# Fitting a minibinder to programmed cell death protein 5

A methionine sits at the heart of this site on programmed cell death protein 5, offering a flexible, nonpolar side chain between a glycine-rich loop and a neighbouring helical surface. The binder is a 70-residue miniprotein that meets it with two helices.

Target sequence: MADDPELAALRAKRMAELQQQMGGQDPAQMQQQQQQQMENAHREMEMRNAMLTQILDQSARARLNSIALVKPEKARMVENMLIQMARSGQVGGKVGETQLVGLLEKVQDKAQKTTVKFDRRRVFDSDDDDY

Starting binder: SSEQDEADERLIDRFFDIFFGGQERIDELAERAAGGDEEAAAEAERLKRRLNRALWDILQFLGRREERQQ

Co-folded model of the target and the binder:
């Protein structure tokens, strides 16, 4: 016997408990879903990185990476703006570091205004109840 | 000069006020489009293209300022 019956029963009981906690899903199907989600996220990240590398020159890319370590929400907003612009076909050349810094400064101002408006509503999903 | 720098900053500020106001309008149109309003969907797409072109234009303006400061 590779495994004794008591150990096999304990494994089966734990597997059943995990399935119950997960809404009755098969653990193998859940693992496949997690793999698919990770693969999709990795592919999206690669696409974003490729687009940003195409849009930004080397110094701008390095500056954005540095800002992403300190202020990730701000960097993400700027990345989304640049990617949206590139997907619209509006990019005619590379964006330099000075241009990127200018965007980052102005996004900070608007992010503060948006944050204040969001704070006044208080609850992200519950604001619909206030109608 | 200092006067030109101040005028440039006002132009940049005005652009970003318009840009973010336009993004808010796009969000409003997207809600109507989710409800099946095809005209709102078409307007949202036209506005997206206009704002993205304007973003490119302001980026080129910022690059010209850099060249003047060399």
């Amino acid at each position: 016997m590779a495994d004794d019956p008591e150990l096999a029963a304990l494994r089966a009981k734990r597997m059943a408990e995990l399935q119950q906690q997960m809404g009755g899903q098969d653990p193998a199907q859940m693992q496949q879903q997690q793999q698919q989600q990770m693969e999709n996220a990795h592919r999206e990240m690669e696409m974003r990185n490729a687009m940003l590398t195409q849009i930004l020159d080397q110094s701008a890319r390095a500056r954005l990476n540095s800002i992403a370590l300190v202020k990730p929400e701000k960097a993400r907003m700027v990345e989304n703006m640049l990617i949206q612009m590139a997907r619209s076909g509006q990019v005619g050349g590379k964006v330099g570091e000075t241009q990127l810094v200018g965007l980052l400064e102005k996004v900070q101002d608007k992010a503060q205004k948006t944050t204040v408006k969001f704070d006044r509503r208080r609850v992200f999903d519950s604001d619909d109840d206030d109608y | 000069s200092s006067e030109q720098d101040e005028a440039d900053e006002r132009l940049i500020d005005r652009f970003f006020d318009i840009f973010f106001g336009g993004q808010e309008r796009i969000d409003e149109l997207a809600e109507r489009a989710a409800g099946g309003d095809e005209e709102a969907a078409a307007e949202a797409e036209r506005l997206k293209r206009r704002l993205n072109r304007a973003l490119w234009d302001i980026l080129q303006f910022l690059g010209r300022r850099e060249e003047r400061q060399q």

All structures and binding effects here come from computation, and none was measured.

That methionine is M85. The binder's second helix covers it and the loop from Q90 to G93, while its first helix faces target M81, L103, K106 and K110. Residues numbered above 70 are the target's; lower numbers are the binder's unless stated otherwise. Each variant is made from, and compared with, the incumbent, the best design so far.

## The methionine patch and its borders

Variant 1. What does E9G+D17W+R53T+L59M do? E9 and D17 form salt bridges with target K106 and K110, R53 touches Q90, and L59 lies against M85, Q99 and L103.

Prediction: It binds far more weakly, with no reliable placement on the target. Losing charge pairs while putting glycine in a helix may contribute. The starting design stays.

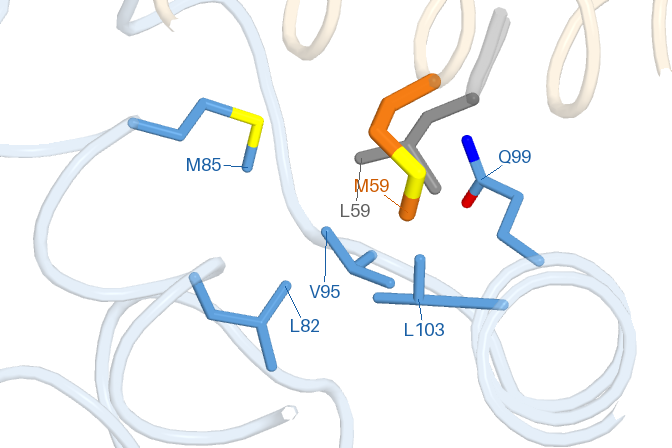
L59M near target M85, Q99 and L103, with the old side chain gray, the new one orange and target residues blue. The close-ups each come from a single predicted structure, whose polar contacts are dashed; a bond that most other predictions lack is treated as absent in the text.

Variant 2. How does R49S+N52R+W56H+E66H fare? R49 grazes target Q90, N52 hydrogen-bonds to Q84 and S88, W56 spans M85 and the loop, and E66 touches T98.

Prediction: Binding is greatly reduced, and no dependable complex emerges. Histidine, smaller and more polar than tryptophan, probably covers the loop poorly.

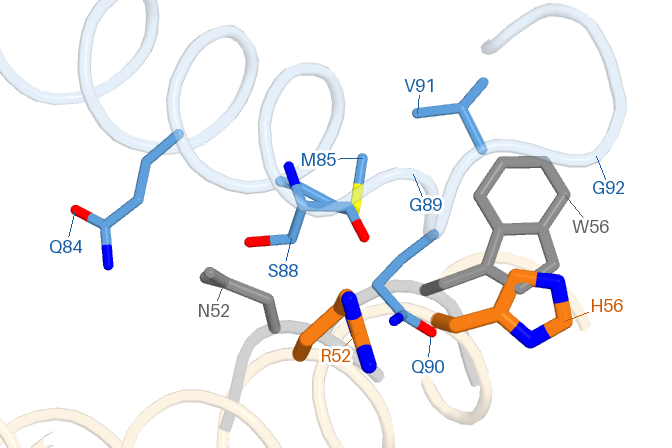
N52R and W56H beside target Q84, M85, S88 and Q90.

Variant 3. What about N52H+W56I+G63Y+E66H? It alters the same contacts at 52, 56 and 66, along with a glycine that skims target Q99.

Prediction: Again binding is much weaker and the arrangement uncertain. Isoleucine is nonpolar but lacks tryptophan's broad face, one possible cause among several.

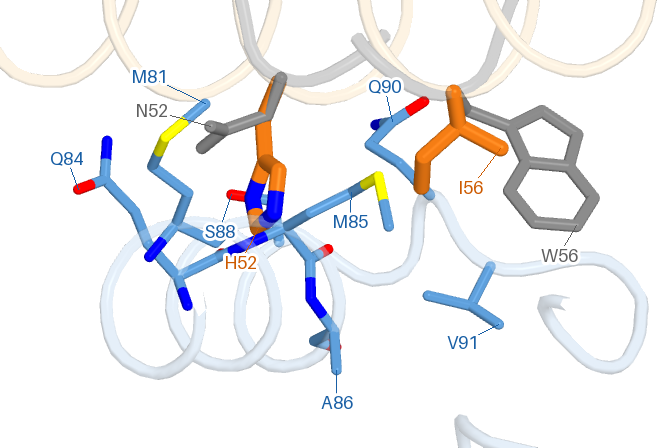
W56I and N52H near target Q84, M85 and V91.

Variant 4. What follows from D13Y+R53G+W56I+E66H? D13 pairs with target K106, R53 and W56 rest on the loop, and E66 meets T98.

Prediction: Binding falls steeply, leaving no trustworthy geometry. Trimming both loop-facing side chains while removing a salt bridge could loosen both helices.

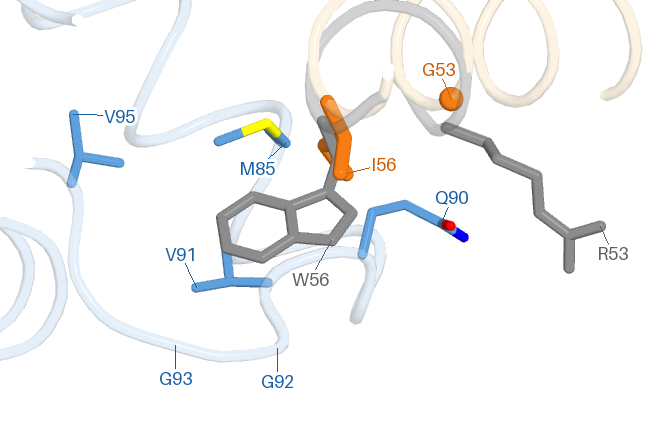
W56I and R53G by target M85 and the Q90 to G93 loop.

Variant 5. How does E9I+F20I+N52Y+L55M compare? E9 and F20 meet target K106 and K110 respectively, N52 bonds to Q84 and S88, and L55 covers M81 and M85.

Prediction: It binds far more weakly. Without a credible bound structure, contacts cannot say which mutation matters.

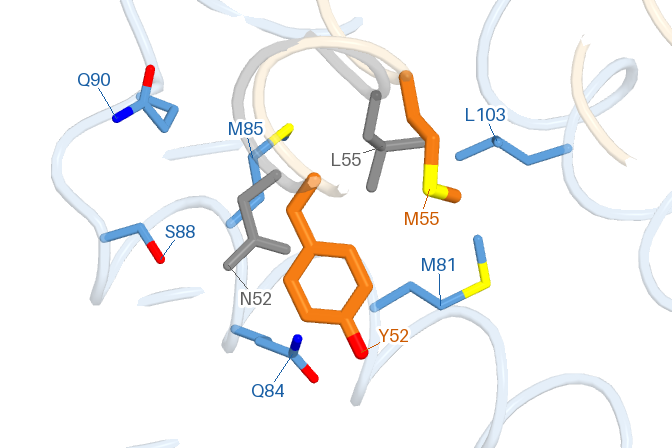
N52Y and L55M near target M81, Q84, M85 and S88.

Variant 6. What happens with D17E+N52F+L62I? D17 pairs with target K110, N52 lies over M85 while bonding to Q84 and S88, and L62 touches G102.

Prediction: Binding is improved, and this becomes the incumbent. F52 lies against Q84, M85 and S88, I62 meets Q99, and W56 also reaches V95, while E17 has no lasting partner. Burying methionine under a nonpolar ring plausibly repays the lost hydrogen bonds, although N52F is not tested alone.

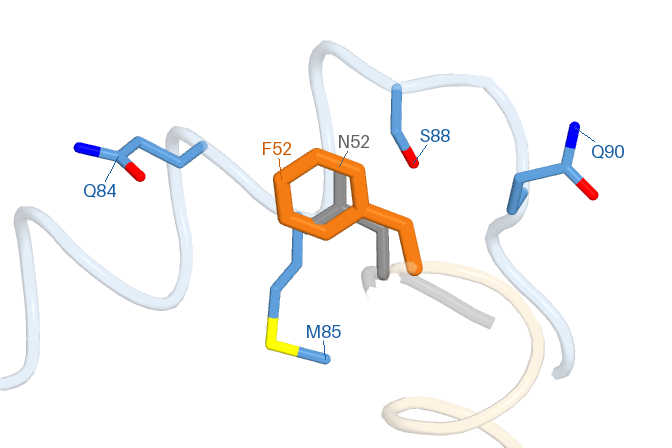
N52F beside target Q84, M85, S88 and Q90.

## The first helix and the lysine face

Variant 7. What does F15Y+F16Y+F52L+L59M do? F15 and F16 share target M81 and L103, while F15, F52 and L59 all touch M85.

Prediction: Binding is greatly reduced, and the binder docks differently. Y16 meets the target's R43 and E46, L52 its M51, A86 and R87, and M59 its E44, R48 and I83; Y15 only brushes target M47. The added hydroxyls may be costly to bury in the original nonpolar patch.

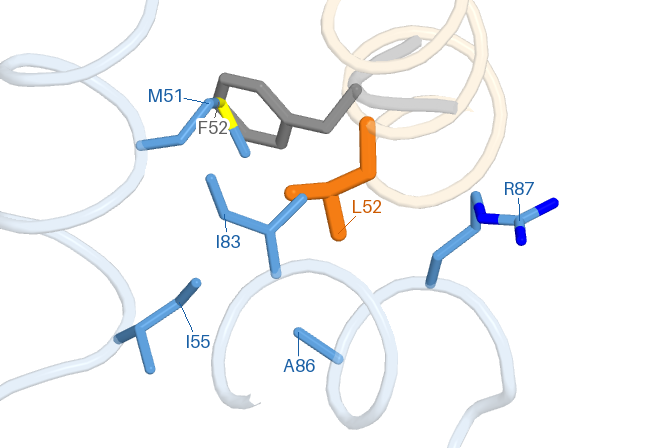
F52L with target M51, A86 and R87.

Variant 8. How does I12L+D13Q+F20W+R53Q fare? I12 touches target G102 and K106, D13 pairs with K106 and K110, F20 meets K110, A111 and T114, and R53 hydrogen-bonds to Q90.

Prediction: It binds much more weakly and cannot be placed reliably. Glutamine lacks the charge that D13 offers the lysines, and tryptophan may crowd position 20.

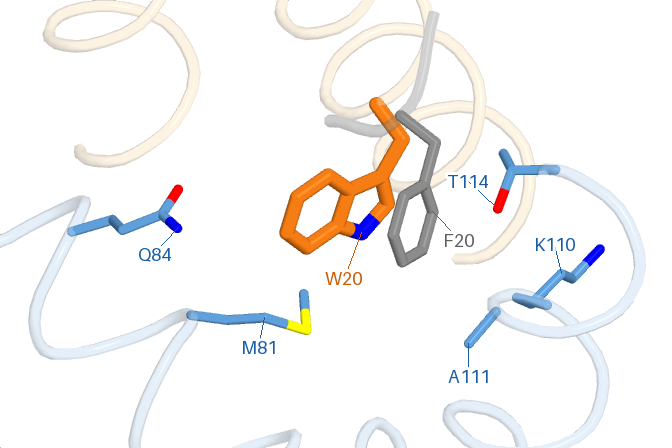
F20W near target K110, A111 and T114.

Variant 9. What comes of E9D+F15A+F16L+F19Y? E9 pairs with target K106, the phenylalanines all touch M81, and F16 extends across L103, K106, V107 and K110.

Prediction: Binding is reduced, and the binder shifts. D9 keeps the salt bridge and Y19 keeps M81, but A15 disengages and L16 retains only K106. I62 gains G102 and L103. Thinner packing by the first helix may go uncompensated in this combination.

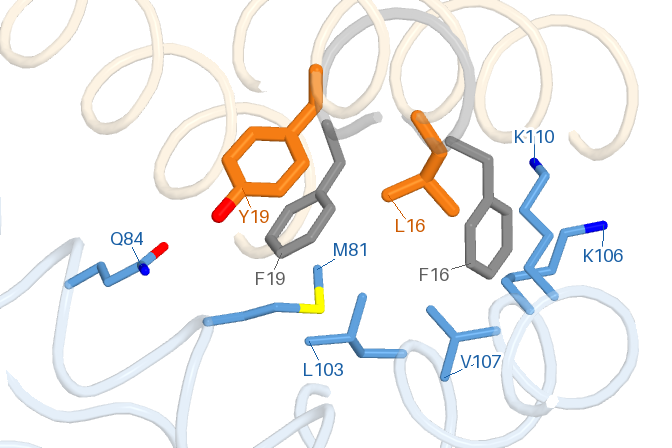
F16L and F19Y near target M81, L103 and K106.

Variant 10. What about D13E+F16R+F20Y? D13 bridges target K106 and K110, F16 stretches from M81 to those lysines, and F20 also meets K110.

Prediction: Binding drops sharply, with no convincing docked arrangement. Arginine at 16 probably suits neither the nonpolar surface nor the positive charges beside it.

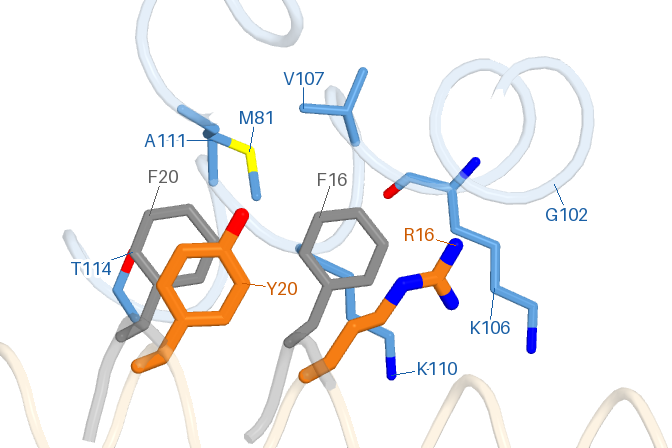
F16R and F20Y among target M81, K106, V107 and K110.

Variant 11. How does F15G+F16L+Q23M+E45R compare? F15 and F16 cover target M81 and L103, Q23 hydrogen-bonds to Q84, and E45 has no regular partner.

Prediction: It binds more tightly and takes over as incumbent. In a shifted position, L16 touches L103 and K106, M23 reaches F118, R45 meets D127, and K48 hydrogen-bonds to Q84. G15 makes no lasting contact. The new outlying contacts, including a positive side chain beside an aspartate, may offset the lost rings. F16L also appears in variant 9, so its accompanying mutations evidently matter.

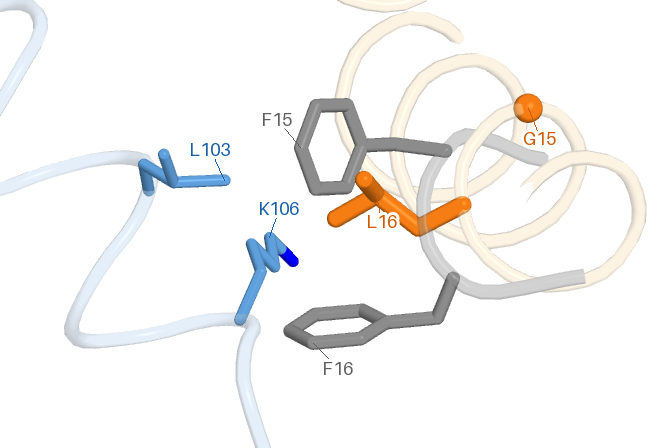
F16L and F15G with target L103 and K106.

## The second helix and the loop

Variant 12. What does R45E+L55F+E66R do? R45 touches target D127, L55 covers M81 and M85, and E66 rests on T98.

Prediction: Binding is reduced, even though F55 adds L103 and R66 forms a salt bridge with E105. The D127 contact disappears, as do L16's contact with L103 and the hydrogen bonds from K48 to Q84 and L59 to Q99. Glutamate may be repelled by D127, and the larger ring may displace its neighbours.

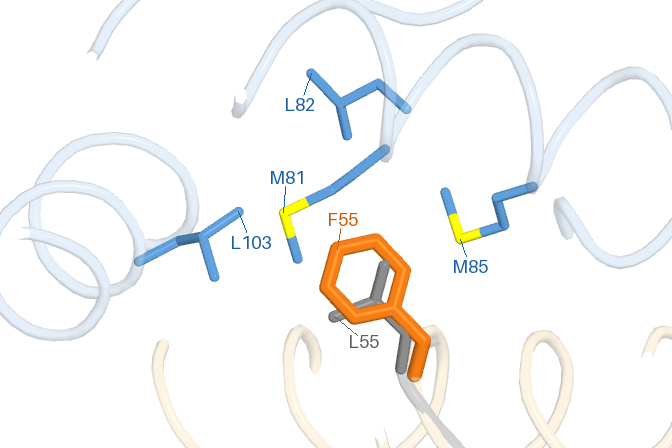
L55F against target M81, L82, M85 and L103.

Variant 13. What follows from E9W+K48N+F52T+W56H? E9 pairs with target K106, K48 bonds to Q84, and F52 and W56 share M85.

Prediction: It binds far more weakly, with no secure placement. Replacing both large rings with smaller, more polar groups likely uncovers the methionine patch.

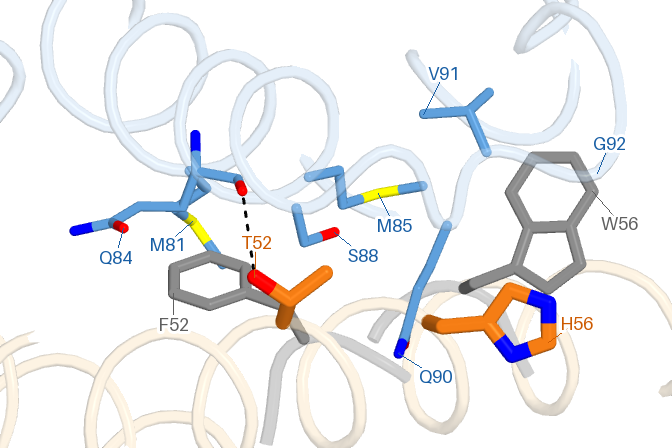
F52T and W56H near target M81, M85 and Q90.

Variant 14. How does E9W+K48S+W56F fare? It changes the same partners of target K106 and Q84, plus the tryptophan lying over M85 and the loop.

Prediction: Binding is again greatly reduced and the complex unresolved. Phenylalanine may be too short to stand in for tryptophan, though E9W, shared with the previous variant, could also be responsible.

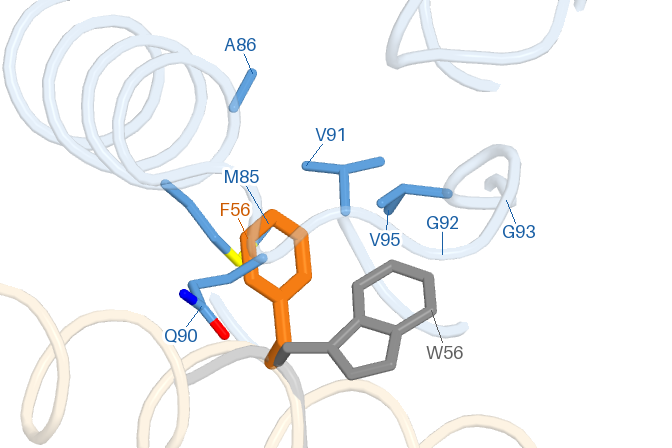
W56F beside target M85 and the Q90 to G93 loop.

## The edges of the interface

Variant 15. What happens with D5K+F19Y+F20M+A30E? F19 and F20 now both touch target M81, whereas D5 and A30 have no consistent contact.

Prediction: It binds more weakly. Y19 and M20 still reach M81, but the binder moves: F52 trades M81 for S88, W56 loses Q90, and K48 loses Q84. The phenylalanines may help hold the other helix in place.

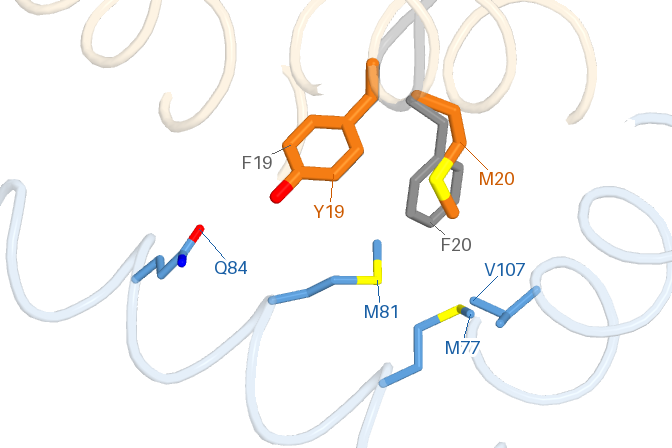
F20M and F19Y near target M77, M81 and V107.

Variant 16. What about M23I+A30W+R45Y+I62Y? M23 touches target F118, A30 is unengaged, R45 meets D127, and I62 lies along T98, Q99 and G102.

Prediction: Binding is greatly reduced. Yet I23 finds V123, W30 finds R122, Y45 meets D128 and D130, and Y62 retains Q99 and G102. These contacts do not explain so large a loss.

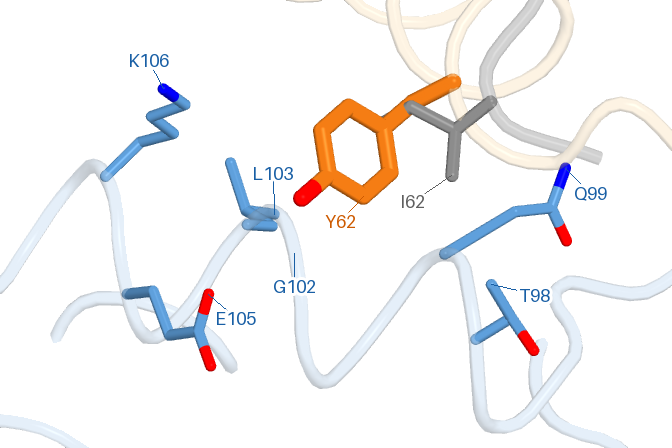
I62Y beside target T98, Q99 and G102.

Variant 17. How does E9S+A30E+E38R+R65A compare? E9 forms a salt bridge with target K106; the other positions have no persistent partner.

Prediction: Binding is improved, making this the incumbent. S9 hydrogen-bonds to K106, so a salt bridge here appears dispensable. E30, R38 and A65 remain unengaged, and K48 loses its bond to Q84. The contacts leave the gain unexplained.

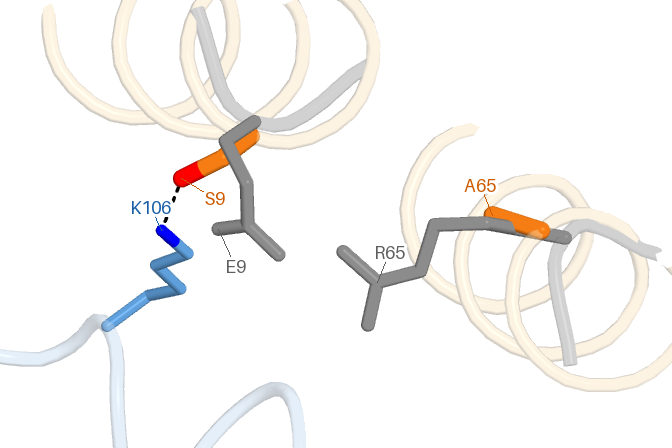
E9S and R65A, shown with target K106.

Variant 18. What does F20A+R53L+I62K+E66Q do? F20 covers target M77, M81 and V107, R53 touches Q90, I62 meets Q99, G102 and L103, and E66 rests on T98.

Prediction: It binds far more weakly, with no dependable bound structure, so the incumbent stands. Alanine probably leaves a gap at 20, while lysine brings charge to a largely nonpolar contact.

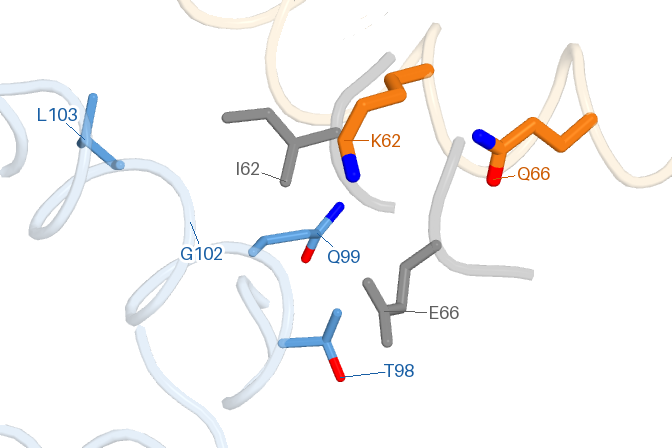
I62K and E66Q near target T98, Q99, G102 and L103.

## What the target wants

The best design is variant 17, which carries forward the mutations of variants 6 and 11 and is predicted to bind far more tightly than the start, with a confidently modelled interface.

Final binder: SSEQDEADSRLIDRGLEIFFGGMERIDELEERAAGGDREAAAEARRLKRRLFRALWDILQFIGRAEERQQ

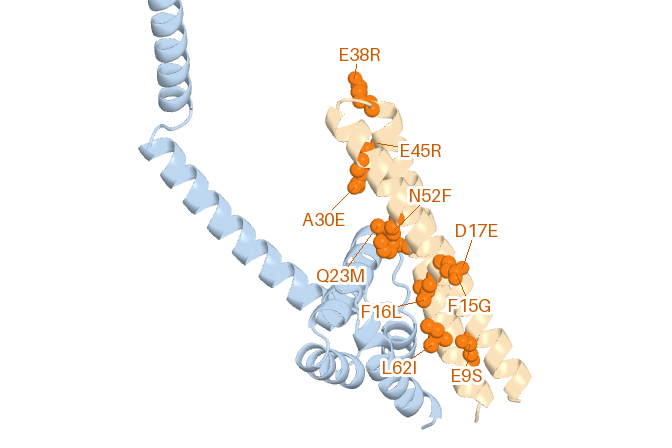
The final complex, with the target pale blue, the binder pale orange and side chains that differ from the start as orange spheres.

The predictions favor continuous nonpolar cover over target M81, M85 and L103. On the binder's second helix, that means phenylalanine at 52, leucines at 55 and 59, isoleucine at 62, and tryptophan at 56 spreading onto the loop. R53 and E66 border this patch at Q90 and T98. On the first helix, F19 and F20 cover M81, while position 16 can be leucine and position 15 can lose its ring in a suitable combination. Target K106 is best met by packing from I12 and L16, a negative charge at 13 and a small polar partner at 9.

The predictions disfavor shrinking W56, putting positive charge at 16 or 62, neutralizing D13, and swapping the first helix's phenylalanines for tyrosine. Since every variant combines mutations, each preference is an inference. Extra contacts alone do not ensure better predicted binding, so the safer course is to keep the methionine patch covered while varying its surroundings.